# Fitting a minibinder to an actinomycete transcriptional regulator

How can one small protein cover a surface that is both highly charged and greasy? This site on an Actinomycetes transcriptional regulator posed that problem: its helices presented many arginines and a few acids beside a patch of phenylalanine and methionine. All structures and binding effects described here were computed, and none were measured.

Target sequence: MNPTLPHRPPESAGAVTAEDEASARAVLNRLRRAQGQLSGVIAMVEEGRDCRDVVTQLAAVSRALDRAGFKIIAGRMRECATITEDGGTPAMSEAELEKLFLTLA

Starting binder: SPSRITRAILEASDRYDEISAKLRRELGVDPDLDPAANPALNPDLPPAAVAVFEFEDALGRLLQRRIRRLARQ

Computed backbone of the complex, before any changes:
Amino acid sequence: MNPTLPHRPPESAGAVTAEDEASARAVLNRLRRAQGQLSGVIAMVEEGRDCRDVVTQLAAVSRALDRAGFKIIAGRMRECATITEDGGTPAMSEAELEKLFLTLA
Amino acid sequence: SPSRITRAILEASDRYDEISAKLRRELGVDPDLDPAANPALNPDLPPAAVAVFEFEDALGRLLQRRIRRLARQ
Repeated sequence: MNPTLPHRPPESAGAVTAEDEASARAVLNRLRRAQGQLSGVIAMVEEGRDCRDVVTQLAAVSRALDRAGFKIIAGRMRECATITEDGGTPAMSEAELEKLFLTLA
Repeated sequence: SPSRITRAILEASDRYDEISAKLRRELGVDPDLDPAANPALNPDLPPAAVAVFEFEDALGRLLQRRIRRLARQ
């Protein structure tokens, strides 16, 4: 039996679904941009560029990833707050999300 | 009701997005241009875009540092 990763349900054309899709797309765009920039840093290393220049650009990539993580956690915190306001119990607690935030930075 | 730390994180996220969008609009910088773009590999970046990237990076670091200080109790 293969364990499966959490599965995103099929997308629908509703306004709520469009907002969720836009949020996920924004995170993916930031991640894809960071991936492309990292490929550029790899090329700099392959070309033998000065170490100071390489590390400077690598630090920029690292900060872009931190910002992506920040957006992920903020989105989940908004979801958590909405569920709690509606009287529900969110899947992750605020404490868990705060701990994840501190892991990023 | 969210904790003080959670509110600080959400407010920082909103403030970052608001300030970034306003600055890019006022300086004519593409709102979708990646702030972590590598200026050494893209020498055609306009000076306004470079200035915005530097400001956004500093703003992000400042906001994260403030939240970490709050979380240390």

The 73-residue binder met the target with two helices and the loop between them. A script chose the mutations, always in the binder, and each variant was built from and compared with the best design so far, the current lead.

1. Y16F removed the hydroxyl from a first-helix tyrosine that rested against target R67. What it did, basically, was boost predicted binding, making this variant the current lead. F16 only grazed target R30, while binder S13 and A37 gained hydrogen bonds to target K71 and R33, respectively. The benefit may have come from the wider interface settling differently.

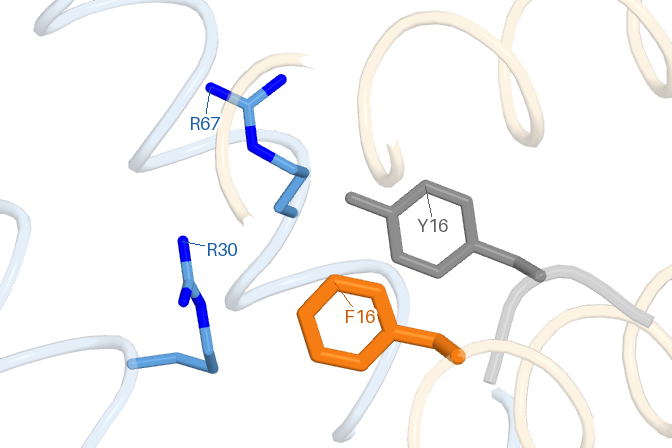
Y16F near target R30 and R67, with the old side chain gray, the new one orange and target residues blue. Throughout, dashed lines are the polar contacts of just the one model drawn; a bond that most other predictions lack is treated as absent in the text.

2. S3R replaced a serine at the start of the first helix that hydrogen-bonded to target E94 and E98. This mutation greatly weakened predicted binding and was dropped. Arginine beside two acids sounded attractive, but the binder could not be placed reliably, leaving no contacts to explain the loss.

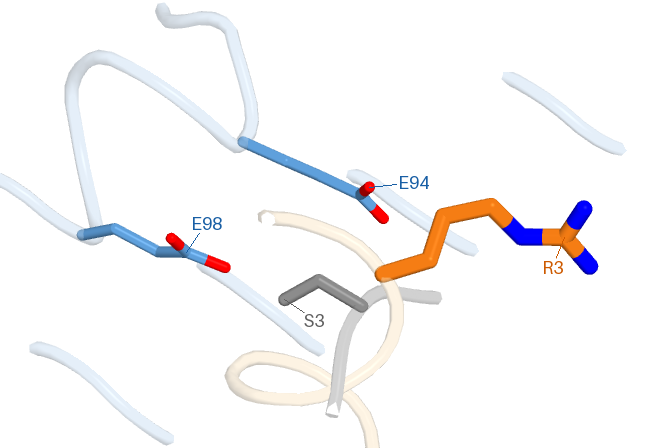
S3R with target E94 and E98.

3. L10W+S13D changed two first-helix residues: L10 lay against target A74, M77 and R78, while S13 touched target F70 and hydrogen-bonded to K71. What the pair did to predicted binding was leave it about as it was, so the current lead stayed. D13 formed salt bridges with target K71 and R78, and W10 traded target A74 for A81. One mutation may have offset the other.

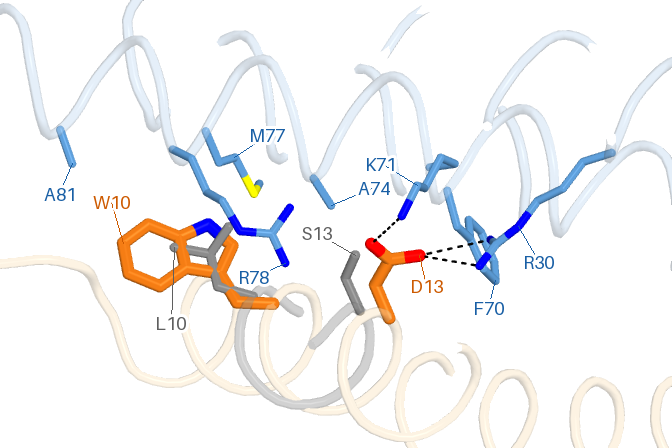
L10W+S13D among target F70, K71, A74, M77, R78 and A81.

4. S3K+R61E replaced the serine bonded to target E94 and E98, along with a second-helix arginine lying against target R63. The computed call was favorable, and both mutations were carried forward. K3 merely brushed target E94, whereas E61 formed a salt bridge with R63. Turning repulsion into attraction was the likeliest explanation, although neither mutation was tested alone.

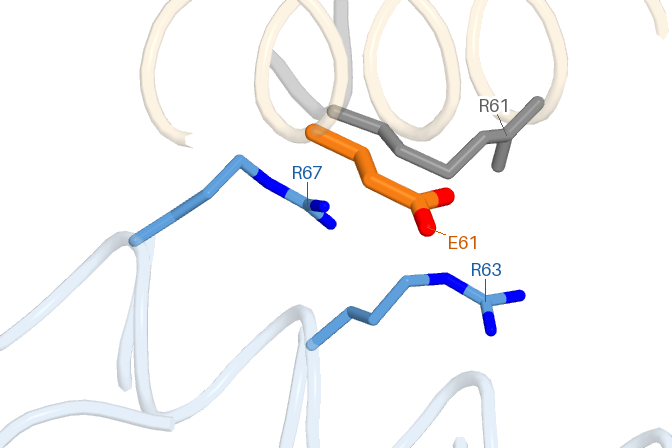
R61E beside target R63 and R67.

5. S13D, now alone, replaced the serine contacting target F70 and K71. The variant's modelled grip tightened, and it became the current lead. D13 nestled against target F70 and A74 and made salt bridges to both K71 and R78, suggesting that an acid suited the gap between these positive charges. L10W had perhaps masked that benefit earlier, though the background had since changed.

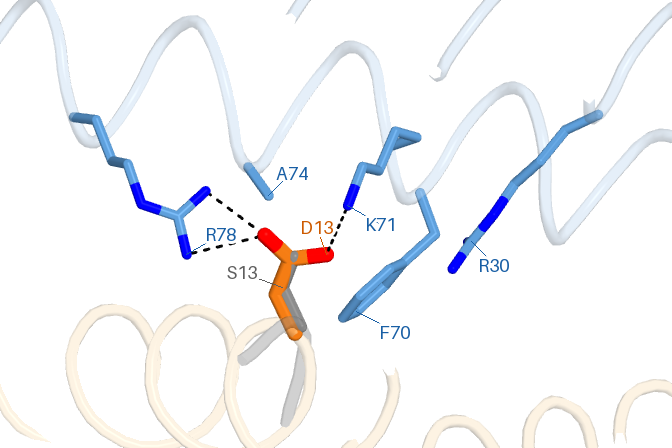
S13D among target F70, K71, A74 and R78.

6. Q64I put a branched hydrocarbon in place of a second-helix glutamine resting on target R67 and F70. Basically, it left predicted binding as it was, and it was not kept. I64 retained both neighbors and also touched target D66, while binder R68 gained a salt bridge to that acid. The extra contacts brought no clear benefit.

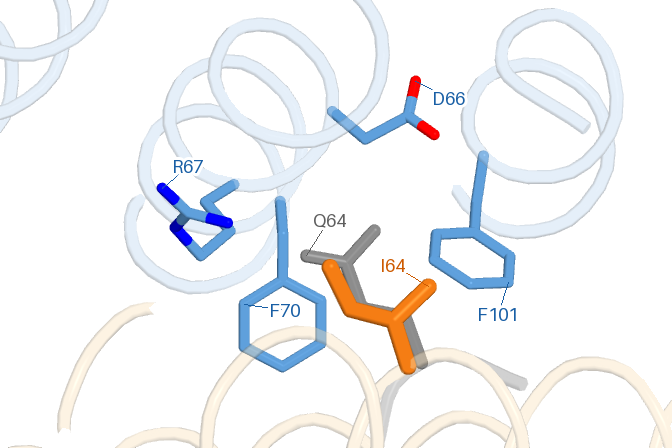
Q64I near target D66, R67, F70 and F101.

7. D13A+N38D removed the acid bridging target K71 and R78 and altered a loop asparagine hydrogen-bonded to the backbone of target G36. Together these mutations sharply weakened predicted binding and were discarded. A13 made only glancing contacts, and D38 found no steady partner. Either loss could have been responsible.

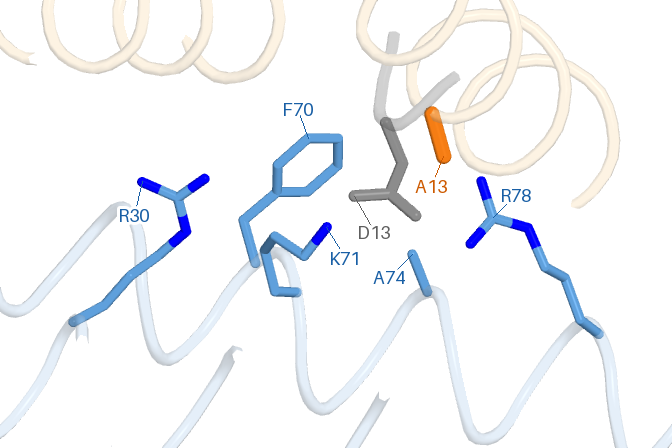
D13A among target F70, K71, A74 and R78.

8. N38D alone changed the loop amide that bonded to target G36 into an acid. What it did to predicted binding was weaken it greatly, so N38 stayed. D38 hydrogen-bonded to target Q37 instead, and binder L41 lost touch with target S39. Asparagine's side chain can donate a hydrogen bond to a backbone carbonyl and charged aspartate's cannot, so the loop probably lost an anchor.

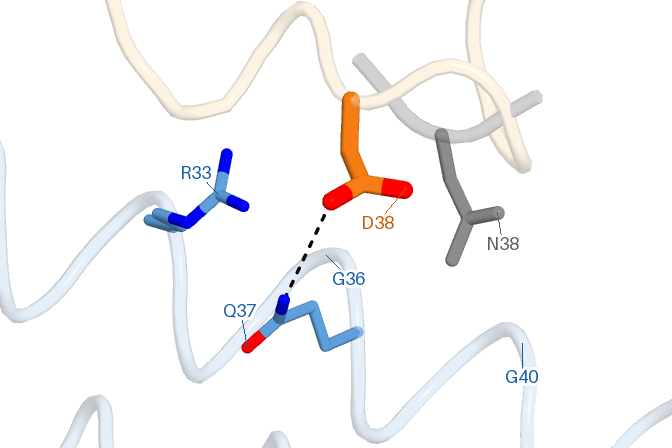
N38D near target R33, G36, Q37 and G40.

9. D13P put proline where the first-helix aspartate paired with target K71 and R78. The computed verdict was strongly unfavorable, and the current lead stood. No trustworthy bound arrangement emerged. Proline lacks both the charge and the backbone hydrogen that a helix uses, so it may have damaged pairing and fold together.

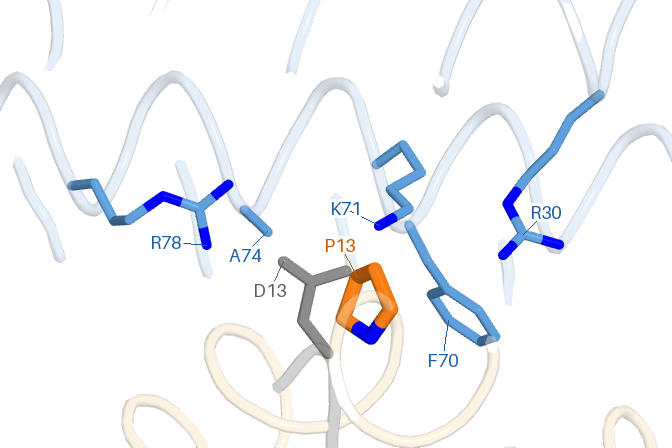
D13P with target F70, K71, A74 and R78.

10. T6Y+D57K changed one residue in each helix. T6 sat against target M77 and E94, while D57 made salt bridges with target R33 and R67 and a hydrogen bond to Q37. The predicted grip loosened drastically, and neither mutation was kept. The complex was too uncertain to read contacts from. Lysine facing arginines was a plausible culprit, as was the bulky tyrosine.

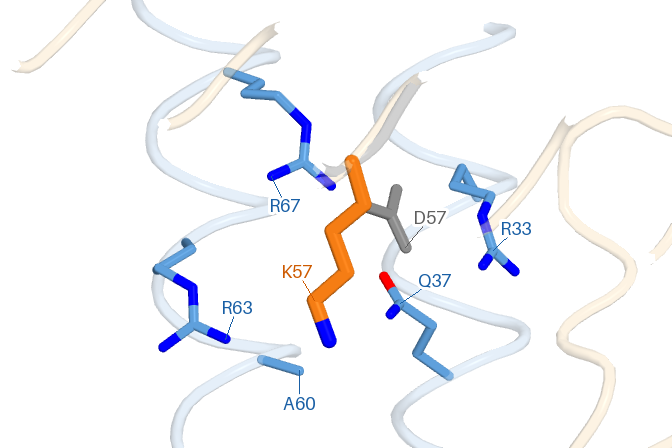
D57K, laid onto the earlier design's pose, with target R33, Q37, R63 and R67.

11. F53I+I67V shrank two hydrophobic residues in the second helix, F53 against target R33 and I67 against target F70 and F101. What the pair did was boost predicted binding, and this became the current lead. Both positions kept their partners. Elsewhere, binder A12 reached target F70, and binder Q64 and R68 formed a hydrogen bond and a salt bridge, respectively, with target D66. Smaller side chains may have let the helices sit closer, though the credit could not be divided.

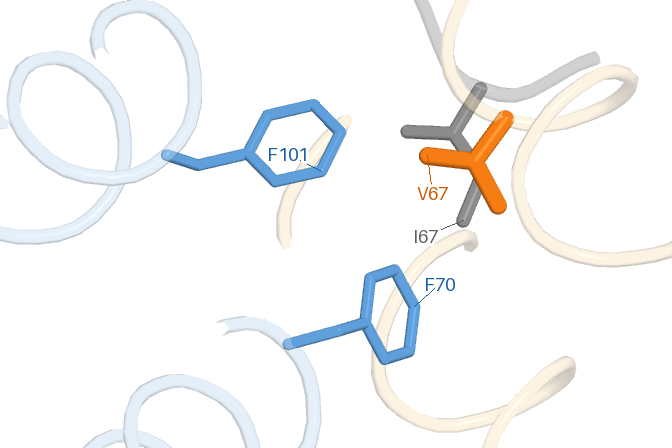
I67V beside target F70 and F101.

12. S1Q+A36L enlarged the binder's first residue, which skimmed target E98, and a loop alanine resting on target R32. These mutations weakened modelled binding substantially and were dropped. Q1 had no lasting contact, L36 touched target R32 and Q35, and binder Q64 lost its bond to target D66. Those modest changes did not readily explain so large a loss.

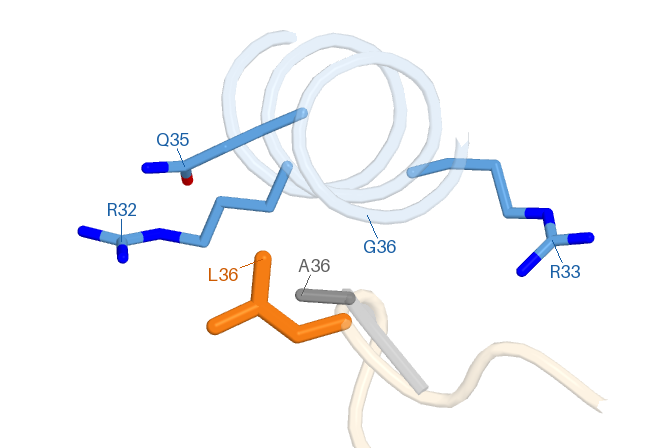
A36L near target R32, R33, Q35 and G36.

13. D14N+R68H altered two salt-bridging residues: D14 paired with target R78, while R68 paired with target D66 and leaned on F101 and A105. The effect was to leave predicted binding roughly as it was, and the current lead remained. N14 hydrogen-bonded to target R78, and H68 kept the nonpolar contacts while bonding to the backbone of target L104. These substitutes may have compensated for the lost bridges.

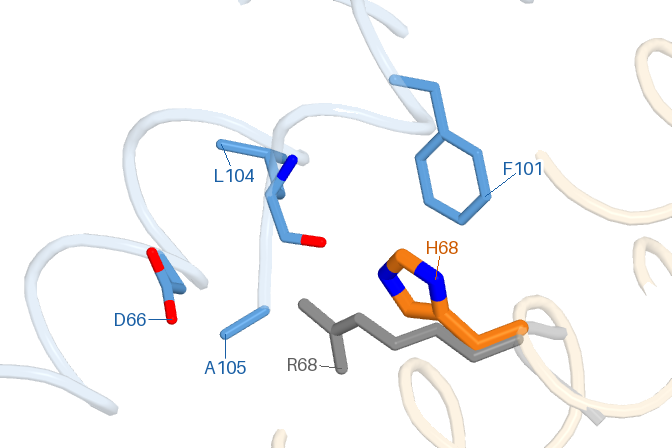
R68H among target D66, F101, L104 and A105.

14. P35Q+Q64N replaced a loop proline touching target N29 and shortened the glutamine contacting target D66, R67 and F70. The computed call was strongly unfavorable, so neither was adopted. N64 hydrogen-bonded to target D66 and R67, but the new loop glutamine made only faint contact, and binder N38 lost its hold on target G36. Removing the rigid proline may have unsettled the loop, though its role was not isolated.

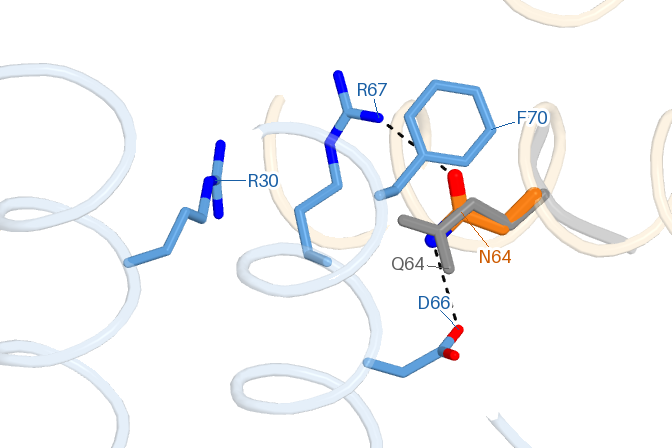
Q64N near target D66, R67 and F70.

15. L33A+G60W trimmed a loop leucine with no regular target partner and enlarged a second-helix glycine that just reached target R67. The modelled grip loosened greatly, and the variant was set aside. A33 remained unengaged, while W60 hydrogen-bonded to target D66 and lay against R67 and F70. Contacts shifted in the binder's first helix and loop too, hinting that the large ring changed the fit, although L33 might also have supported the fold.

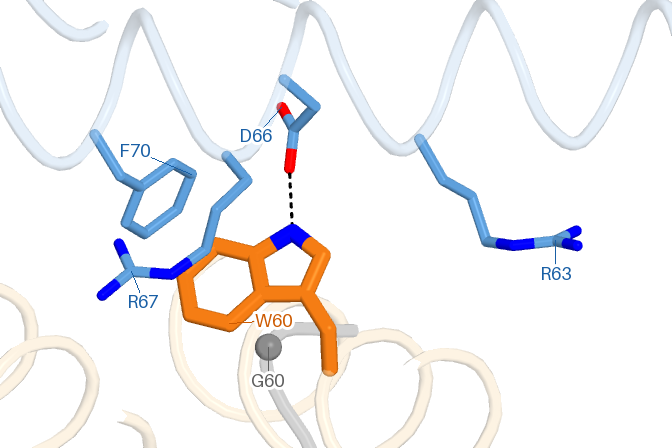
G60W among target R63, D66, R67 and F70.

16. D57Q+Q64Y neutralized the acid between target R33 and R67 and replaced the glutamine bonded to target D66. Basically, this cut predicted binding severely, and the current lead held. Q57 only brushed its neighbors, and Y64 rested on target R67 and F70 without the D66 bond. Since Q64I had been tolerated, the lost salt bridges seemed the likelier cause, but tyrosine's bulk could not be excluded.

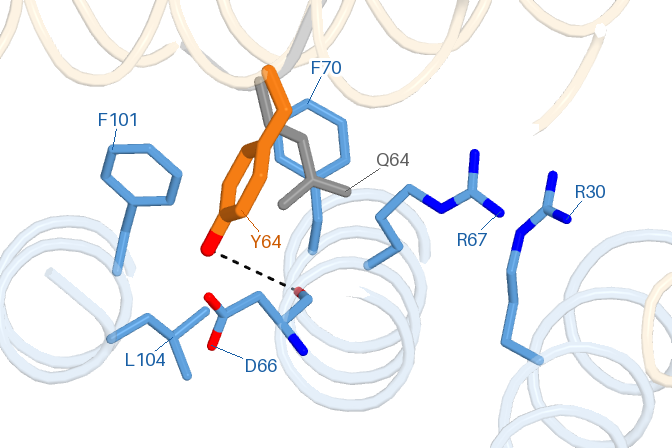
Q64Y near target D66, R67, F70 and F101.

17. F16V+D57E removed the ring lying on target R30 and lengthened the acid paired with target R33 and R67. The two mutations greatly weakened predicted binding and were rejected. E57 bridged all three arginines, but V16 scarcely reached target R67, and binder R24 came close to the like charge of target R33. Keeping the acid was evidently insufficient; its length, the missing ring or both may have mattered.

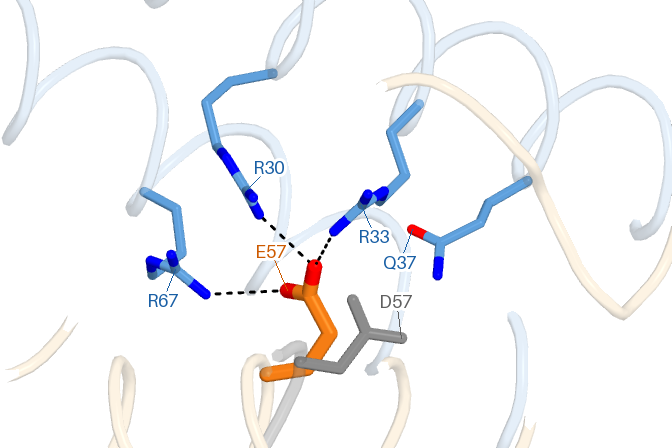
D57E among target R30, R33, Q37 and R67.

18. L10W+E61W replaced the leucine on target A74, M77 and R78 and the glutamate paired with target R63. What this did to predicted binding was weaken it heavily, and neither mutation was kept. W10 again exchanged target A74 for A81, while W61 touched target R63 without a salt bridge. Added surface apparently could not replace the original fit and charge pairing.

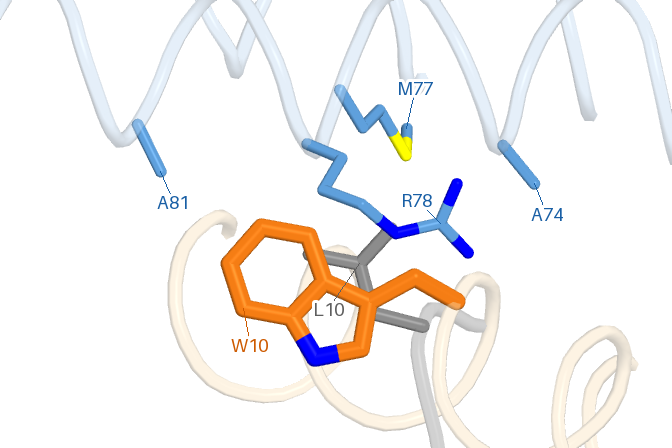
L10W beside target A74, M77, R78 and A81.

The best design was variant 11, carrying S3K+S13D+Y16F+F53I+R61E+I67V. It was predicted to bind far better than the starting binder, with a confidently modelled interface.

Final sequence: SPKRITRAILEADDRFDEISAKLRRELGVDPDLDPAANPALNPDLPPAAVAVIEFEDALGELLQRRVRRLARQ

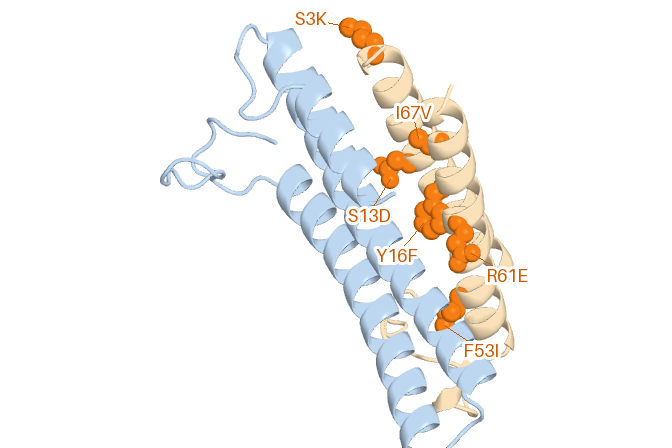
The final complex, with the target pale blue, the binder pale orange and side chains that differ from the start as orange spheres.

For this target, the predictions favored acids facing the positive charges: binder D13, D14 and D17 at target K71 and R78, binder D57 at target R33 and R67, and binder E61 at target R63. D13 had the cleanest evidence, while position 14 tolerated an amide in one paired variant.

They also favored modest nonpolar side chains, with binder I9, L10, A12 and V67 covering the target's F70, A74, M77 and F101 patch, and binder F16 and I53 resting on target R30 and R33. In the binder's loop, they preferred a hydrogen-bond donor at N38, facing the backbone of target G36.

The predictions argued against arginine at binder position 3, proline at 13 and aspartate at 38. Paired mutations suggested, less certainly, keeping D57 and P35 and avoiding extra bulk at positions 6, 10, 36, 60 and 61.